Scientist: The target is a Ppx/GppA phosphatase C-terminal domain-containing protein from Methanocorpusculaceae: MLVGDSAKILNEDFCHADQVTRLALALYDDLVSAKRYGKQTRRLLTAAALLHDVGWGITGDTHNKTGMMFVLHDQTMPFTPRERILVALAVRYHRGALPKKRHFLYGDLSRRDKKIVDLLSGILRVADGLDRSHGSVVRSVSAQILQNTVVISCEGLGRGSPEQRTALKKADLLMKVFSSGIRIRWKTVK

The starting design is an 83-residue minibinder: MKVKLAGEEVTEEEVEKFLKKRGQIKDMTLEEILKILNMDFEEFLHYMVFIFEPDDEDDYEKFEEKLVKEILDFVEELEEEEQ

Predicted structure:
């Protein structure tokens, strides 16, 4: 069973999952050197983004933890044990508390894998915030690092005020990962 | 099916009713949830504390004790209501 099929079965708002995936990958491609992490890491972000709300149909407020458990116990998706853990953790950390050394599974990761989880989760939190309304109002996104600031440039419908506000609020992890501030620019599509 | 929780036996149906009354799960049976999560009932009870623990919880053991007590109190109330 493909990852997208599982997300569609379990997540009644698959349009949101697809939009978040598109936005997350655009941010990843602009912010992350392919030489540093390779395309295997990009594949993990794709999976985590498609699956990030899979727990929503089961538990509301803790859907990120339920989604983590779904990924950990699923036998149908083609993950290695390492990939399964990294995707599950990225799903857990797409909202809620930031990763901590005492957290289940995260604490046992290598330093490199902690950095991967932090990066994927940081991007995913922002991408999720950029679809706050679940209306796919962001049509395109790009990002660049200017001095000590990650500048995220959006083109979208209307003013995008809920999306901009939520993405700024959820940029906490991304700012830590890049040791940077964050700024969002918005251009209304006509 | 019955599984021990803190020395007391509980059923899937009783735990499902508790979780629904508390708004912890949506409009799904626990049987459906277990199938989706690829867990049996005993395994679910093991992970239940993790799943429902608040992000800002300082004392996991205290939260676990509280949750278990609430479940067992609820199950006892169900048995009294069926009289």
């Amino acid at each position: 069973m493909l990852v997208g099929d599982s997300a569609k079965i379990l997540n009644e708002d698959f349009c949101h999952a697809d939009q978040v995936t598109r936005l997350a990958l655009a941010l990843y491609d602009d912010l992350v050197s392919a030489k540093r992490y390779g395309k295997q890491t990009r594949r993990l972000l794709t999976a985590a983004a498609l699956l990030h709300d899979v727990g929503w149909g089961i538990t509301g407020d803790t859907h990120n933890k339920t989604g983590m458990m779904f990924v950990l116990h699923d036998q149908t998706m083609p993950f290695t044990p390492r990939e399964r853990i990294l995707v599950a953790l990225a799903v857990r950390y797409h909202r809620g508390a930031l990763p901590k050394k005492r957290h289940f599974l995260y604490g046992d990761l290598s330093r490199r894998d902690k950095k991967i989880v932090d990066l994927l989760s940081g991007i995913l939190r922002v991408a999720d915030g950029l679809d706050r309304s679940h209306g796919s109002v962001v049509r395109s996104v790009s990002a660049q690092i200017l001095q000590n600031t990650v500048v995220i440039s959006c083109e979208g419908l209307g003013r995008g005020s809920p999306e901009q506000r939520t993405a700024l609020k959820k940029a906490d992890l991304l700012m830590k990962v890049f040791s940077s501030g964050i700024r969002i620019r918005w251009k209304t599509v006509k | 099916m019955k599984v021990k929780l803190a020395g007391e036996e509980v059923t899937e149906e009783e735990v499902e009713k508790f979780l629904k009354k508390r708004g912890q799960i949506k409009d799904m049976t626990l049987e459906e949830i277990l199938k989706i999560l690829n867990m049996d009932f005993e395994e679910f009870l093991h992970y239940m504390v993790f799943i429902f623990e608040p992000d800002d919880e300082d004392d996991y053991e205290k939260f676990e004790e509280k949750l278990v007590k609430e479940i067992l109190d609820f199950v006892e109330e169900l048995e009294e209501e069926e009289q």

How does it sit?

Colleague: The binder's Lys26 loop and helix 3 lie against target Ile58, with helix 3 also covering Phe70. Binder Asn38 and Met39 meet target His73, while helix 4 and the following loop lie along target Met69, Lys65 and Ala97. All structures and mutation effects here are inferred from computed predictions, not measured.

Scientist: The first round changes binder glutamine 24 to valine and isoleucine 71 to leucine. Gln24, in a loop, grazes target Ile58 and Thr59; Ile71, in helix 5, has no lasting contact. What is your estimate?

Colleague: Predicted binding is impaired. Val24 rests on target Thr59, but binder Lys26 loses its backbone hydrogen bond with target Ile58. The branched valine may shift the loop.

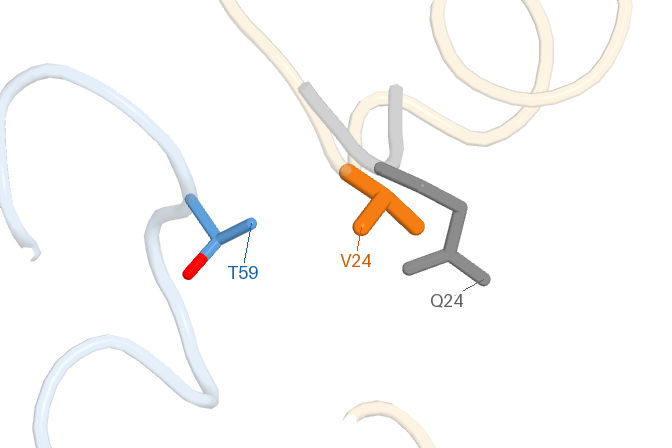
Glutamine 24 to valine beside target Thr59, with the old side chain gray, the new one orange and target residues blue. Dashes in these pictures mark polar contacts in a single prediction; the text counts only contacts that most of the models share.

Scientist: From the start again, take glutamine 24 to valine with methionine 39 to leucine. Met39, in a loop, touches target Met69 and His73. Should affinity rise?

Colleague: No, a decrease is expected. Leu39 reaches only His73, and the bond from binder Lys26 to target Ile58 is among several polar contacts lost. Either mutation could be responsible.

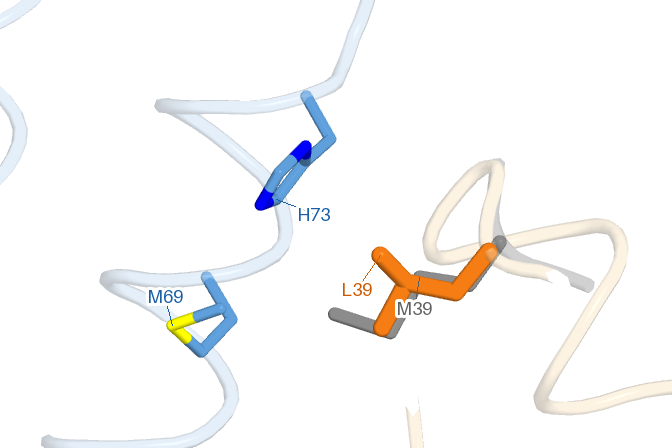
Methionine 39 to leucine, with target Met69 and His73.

Scientist: What do tyrosine 47 to alanine and glutamate 53 to methionine do? Tyr47, in helix 4, touches target Met69; Glu53, in the next loop, holds target Lys65 through a salt bridge and a backbone hydrogen bond.

Colleague: They enhance modelled binding, making this the best design so far. Ala47 still touches Met69, and Met53 keeps the backbone bond without the salt bridge. Binder Ile51 loses its hydrogen bond to target Thr62 but settles against Lys65 and Thr66. Closer seating of helix 4 may outweigh the losses, though neither mutation can be credited alone.

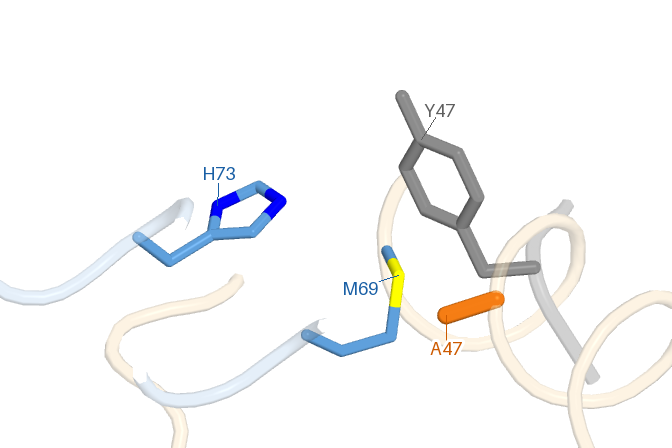
Tyrosine 47 to alanine, with target Met69 and His73.

Scientist: Carrying both forward, estimate the effect of glutamate 64 to lysine and lysine 66 to glutamate. Neither helix 5 residue steadily touches the target.

Colleague: Predicted binding stays about the same, so they are not kept. Both remain off the interface, and the net charge is unchanged.

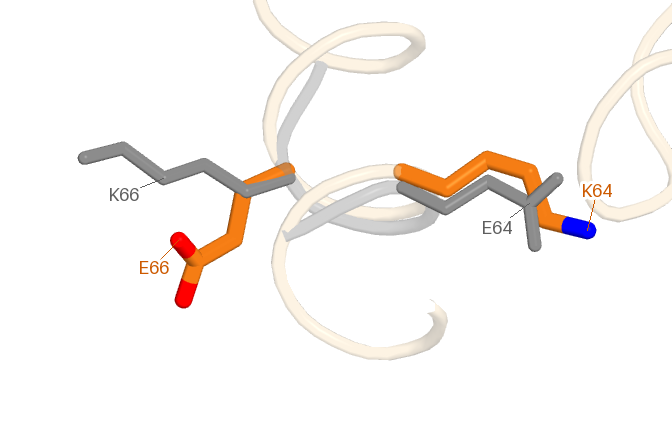
Glutamate 64 to lysine and lysine 66 to glutamate on the binder.

Scientist: On the best design so far, would glutamine 24 to valine with methionine 39 to leucine raise affinity? Both old residues have their starting contacts.

Colleague: No, a large decrease is expected. Val24 leans on target Thr59, Leu39 loses target Met69, and binder Lys26 lets go of target Gly57 and Ile58. Its backbone bond to Ile58 has vanished with every Val24 design, suggesting that valine distorts this loop.

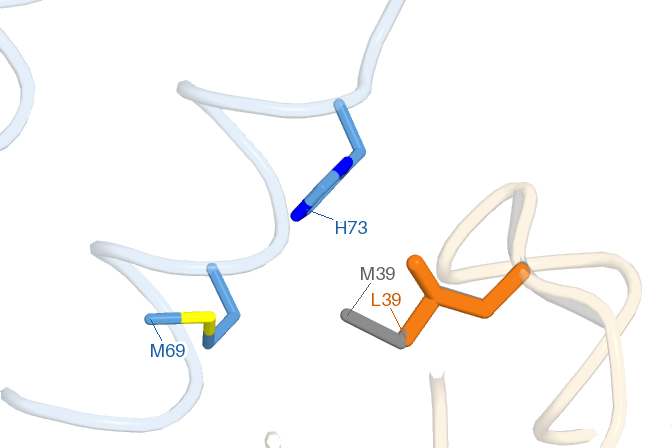
Methionine 39 to leucine beside target Met69 and His73.

Scientist: What happens when methionine 39 to leucine comes with isoleucine 25 to leucine instead? Ile25, in a loop, brushes target Ile58 and Thr59.

Colleague: Computed binding weakens. Leu25 brushes the same residues, while Leu39 again loses target Met69. Methionine's longer, flexible chain probably spans Met69 and His73 better.

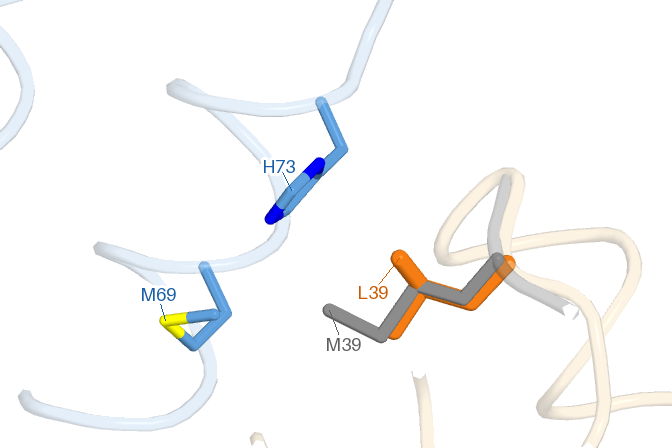
Methionine 39 to leucine, near target Met69 and His73.

Scientist: How would you rate two loop mutations, lysine 26 to valine and asparagine 38 to threonine? Lys26 lies along target Trp56, Gly57 and Ile58; Asn38 hydrogen bonds to the backbone of target His73.

Colleague: Predicted binding is greatly impaired. Val26 has no stable contact, and Thr38 only skims His73, without the hydrogen bond. Two attachment points appear to loosen together.

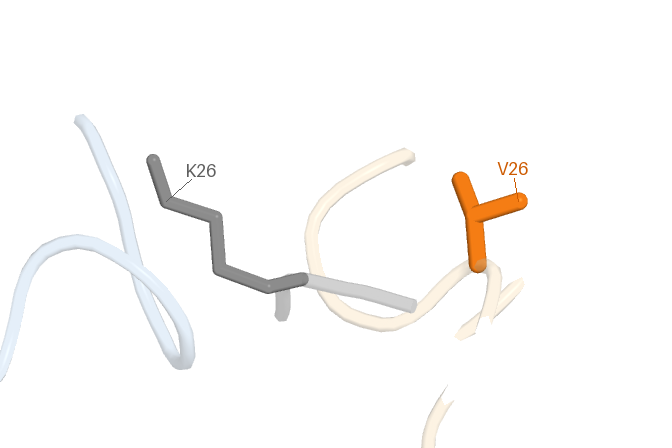
Lysine 26 to valine, with the old binder laid onto the new pose.

Scientist: Should histidine 46 to glutamate, in helix 4, with isoleucine 71 to leucine increase affinity? Neither old residue has a steady target contact.

Colleague: Yes, an increase is expected, and both are carried forward. The new residues don't engage the target either, and binder Met28 eases off target Ile58, so the contacts don't explain the gain.

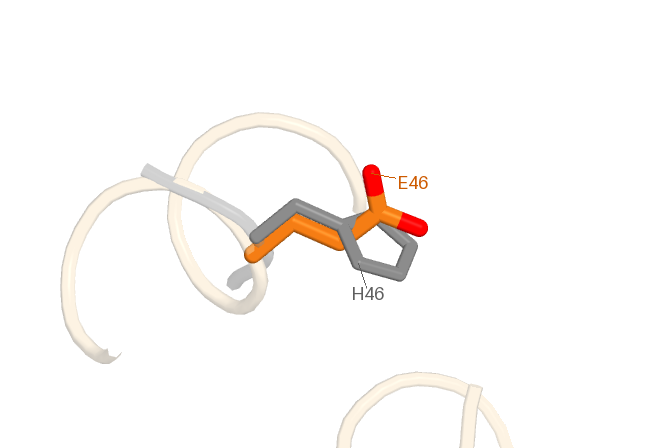
Histidine 46 to glutamate on the binder.

Scientist: Explain the effect of isoleucine 51 to threonine and glutamate 57 to glutamine. Ile51, in helix 4, sits against target Lys65, Thr66 and Met69; loop residue Glu57 has no regular partner.

Colleague: Modelled binding falls sharply. The binder can no longer be placed reliably, so new contacts can't be read. Smaller, polar threonine may be a poor substitute for isoleucine's hydrophobic bulk, though it isn't tested alone.

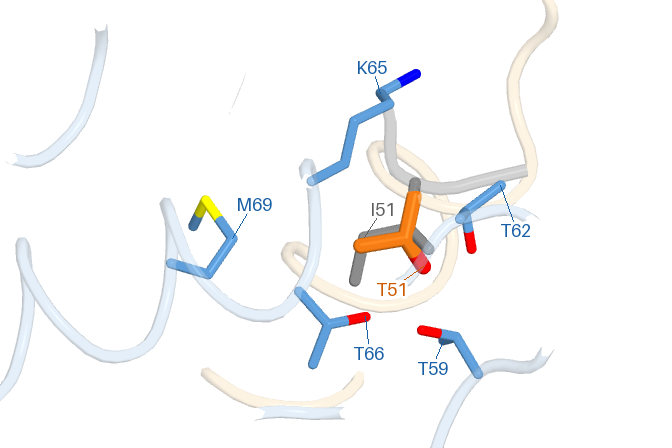
Isoleucine 51 to threonine, with target Thr62, Lys65, Thr66 and Met69.

Scientist: What is your estimate for phenylalanine 50 to glutamate and methionine 53 to aspartate? Phe50, in helix 4, nestles among target Lys65, Met68, Met69, Arg92 and Phe104; Met53's backbone bonds to Lys65.

Colleague: Predicted binding is much weaker. Glu50 forms a salt bridge with Arg92, but of the ring's packing partners only Met69 remains, and binder Ile51 loosens too. A charge pair apparently can't replace a buried ring, although Asp53 may contribute.

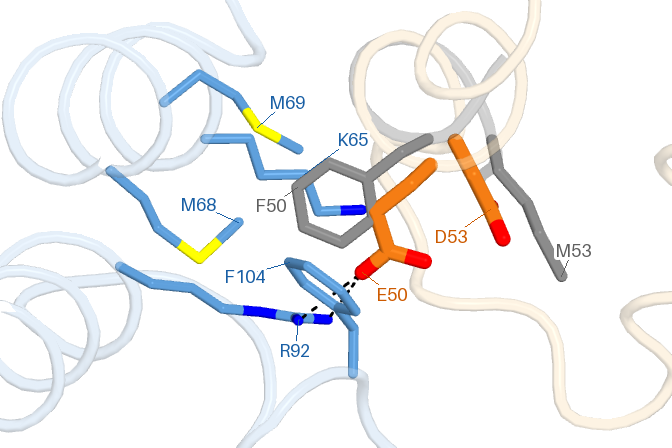
Phenylalanine 50 to glutamate and methionine 53 to aspartate, with target Lys65, Met68, Met69, Arg92 and Phe104.

Scientist: Would isoleucine 25 to leucine with glutamate 65 to lysine raise affinity? Ile25 grazes target Ile58 and Thr59; binder Glu65, in helix 5, is off the interface.

Colleague: No, a decrease is expected. Both positions keep their roles, and binder Met28 returns to target Ile58, so the contacts offer no clear reason.

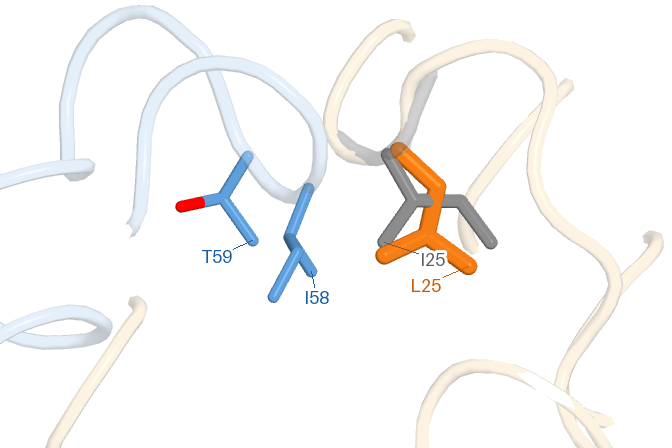
Isoleucine 25 to leucine, with target Ile58 and Thr59.

Scientist: What do alanine 47 to methionine and phenylalanine 50 to tryptophan do? Ala47 now only just reaches target Met69, while Phe50 occupies its pocket.

Colleague: They severely impair computed binding. Met47 presses on Met69, and Trp50 keeps most pocket contacts but loses target Phe104. Binder Lys26 also detaches from target Gly57 and Ile58. The combined bulk may shift the binder.

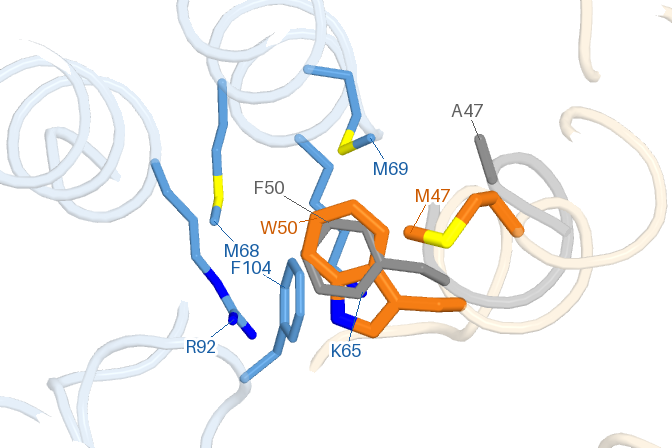
Phenylalanine 50 to tryptophan and alanine 47 to methionine, with target Lys65, Met68, Met69, Arg92 and Phe104.

Scientist: How do glutamate 43 to glutamine and isoleucine 51 to asparagine fare? Glu43, in helix 4, skims target His73; Ile51 contacts target Lys65, Thr66 and Met69.

Colleague: A large loss of binding is predicted, with no dependable placement of the binder. As with threonine, a polar side chain at position 51 is the likelier cause.

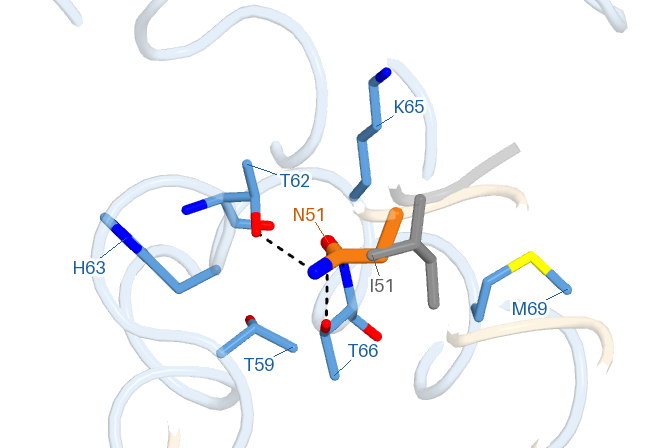
Isoleucine 51 to asparagine, with target Thr62, Lys65, Thr66 and Met69.

Scientist: Is isoleucine 51 to leucine, at that same patch, expected to increase affinity when paired with glutamate 57 to serine, at a position without steady contact?

Colleague: No, a steep decrease is expected. Leu51 keeps target Lys65 and gains a backbone hydrogen bond to Thr62, but loses Thr66 and Met69. Ser57 merely brushes target Arg102. Isoleucine's shape seems to matter as well as its hydrophobicity.

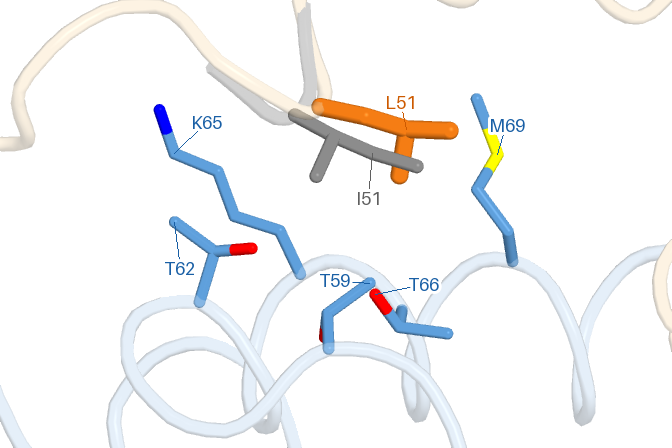
Isoleucine 51 to leucine, with target Thr62, Lys65, Thr66 and Met69.

Scientist: Explain lysine 26 to phenylalanine with phenylalanine 50 to lysine. Lys26 holds target Gly57 and Ile58, and Phe50 sits in its pocket.

Colleague: Modelled binding drops heavily. Phe26 only grazes target Gly60. Lys50 retains target Met69 and Phe104 but loses the rest, including the backbone bond to Lys65. A positive charge probably sits poorly beside target Lys65 and Arg92, but either mutation could be costly.

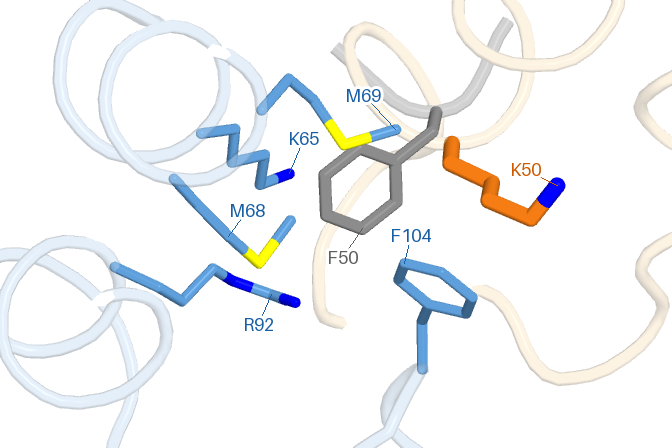
Phenylalanine 50 to lysine, with target Lys65, Met68, Met69, Arg92 and Phe104.

Scientist: Estimate a round with methionine 28 to isoleucine and asparagine 38 to alanine. Loop residue Met28 lightly touches target Gly57 and Ile58; Asn38 bonds to target His73.

Colleague: Predicted binding is impaired. Ile28 touches just as lightly, while Ala38 loses the hydrogen bond and scarcely reaches His73. Threonine lost it too, suggesting that asparagine's amide suits this spot.

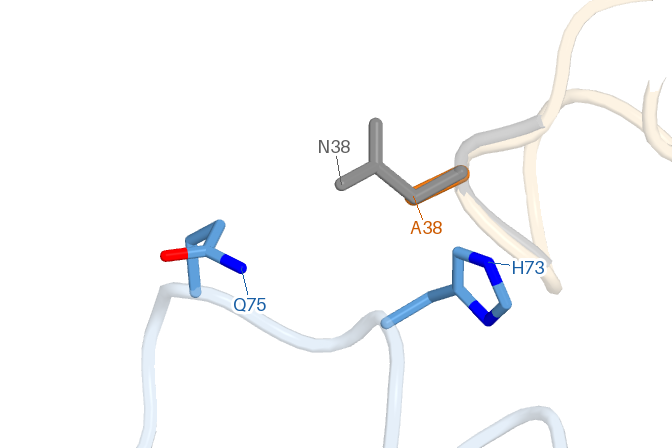
Asparagine 38 to alanine, with target His73 and Gln75.

Scientist: Which design is best overall?

Colleague: The one combining tyrosine 47 to alanine, glutamate 53 to methionine, histidine 46 to glutamate and isoleucine 71 to leucine. It has a confidently modelled interface and far better predicted binding than the start: MKVKLAGEEVTEEEVEKFLKKRGQIKDMTLEEILKILNMDFEEFLEAMVFIFMPDDEDDYEKFEEKLVKELLDFVEELEEEEQ

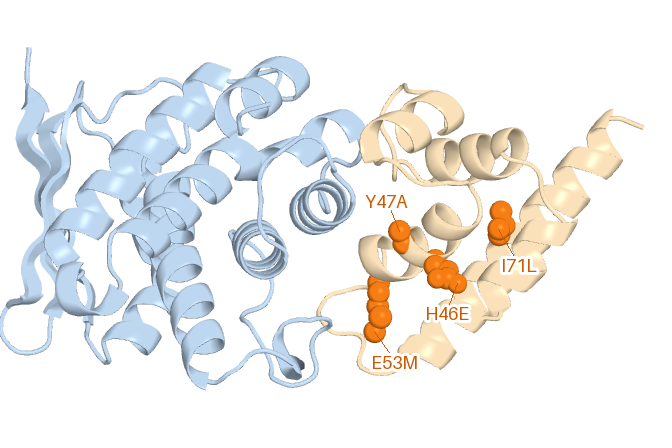
The final complex, with the target pale blue, the binder pale orange and the changed side chains as orange spheres.

Scientist: So what does this target want?

Colleague: The predictions favor phenylalanine at binder position 50, among target Met68, Met69, Arg92 and Phe104, and isoleucine at 51, against target Lys65, Thr66 and Met69. Around them, they favor the binder's Lys26 backbone paired with target Ile58, hydrophobic helix 3 residues over target Ile58 and Phe70, an amide at 38 for target His73, and a long, flexible methionine at 39. Binder Asp55 and Asp58 supply negative charges for target Lys65 and Arg102.

The mutations came in pairs, so individual blame is tentative, but the predictions argue against charge at 50, added bulk at 47 and 50 together, polar residues or leucine at 51, leucine at 25 or 39, and changes at 24 or 26 that pull the loop away from target Ile58.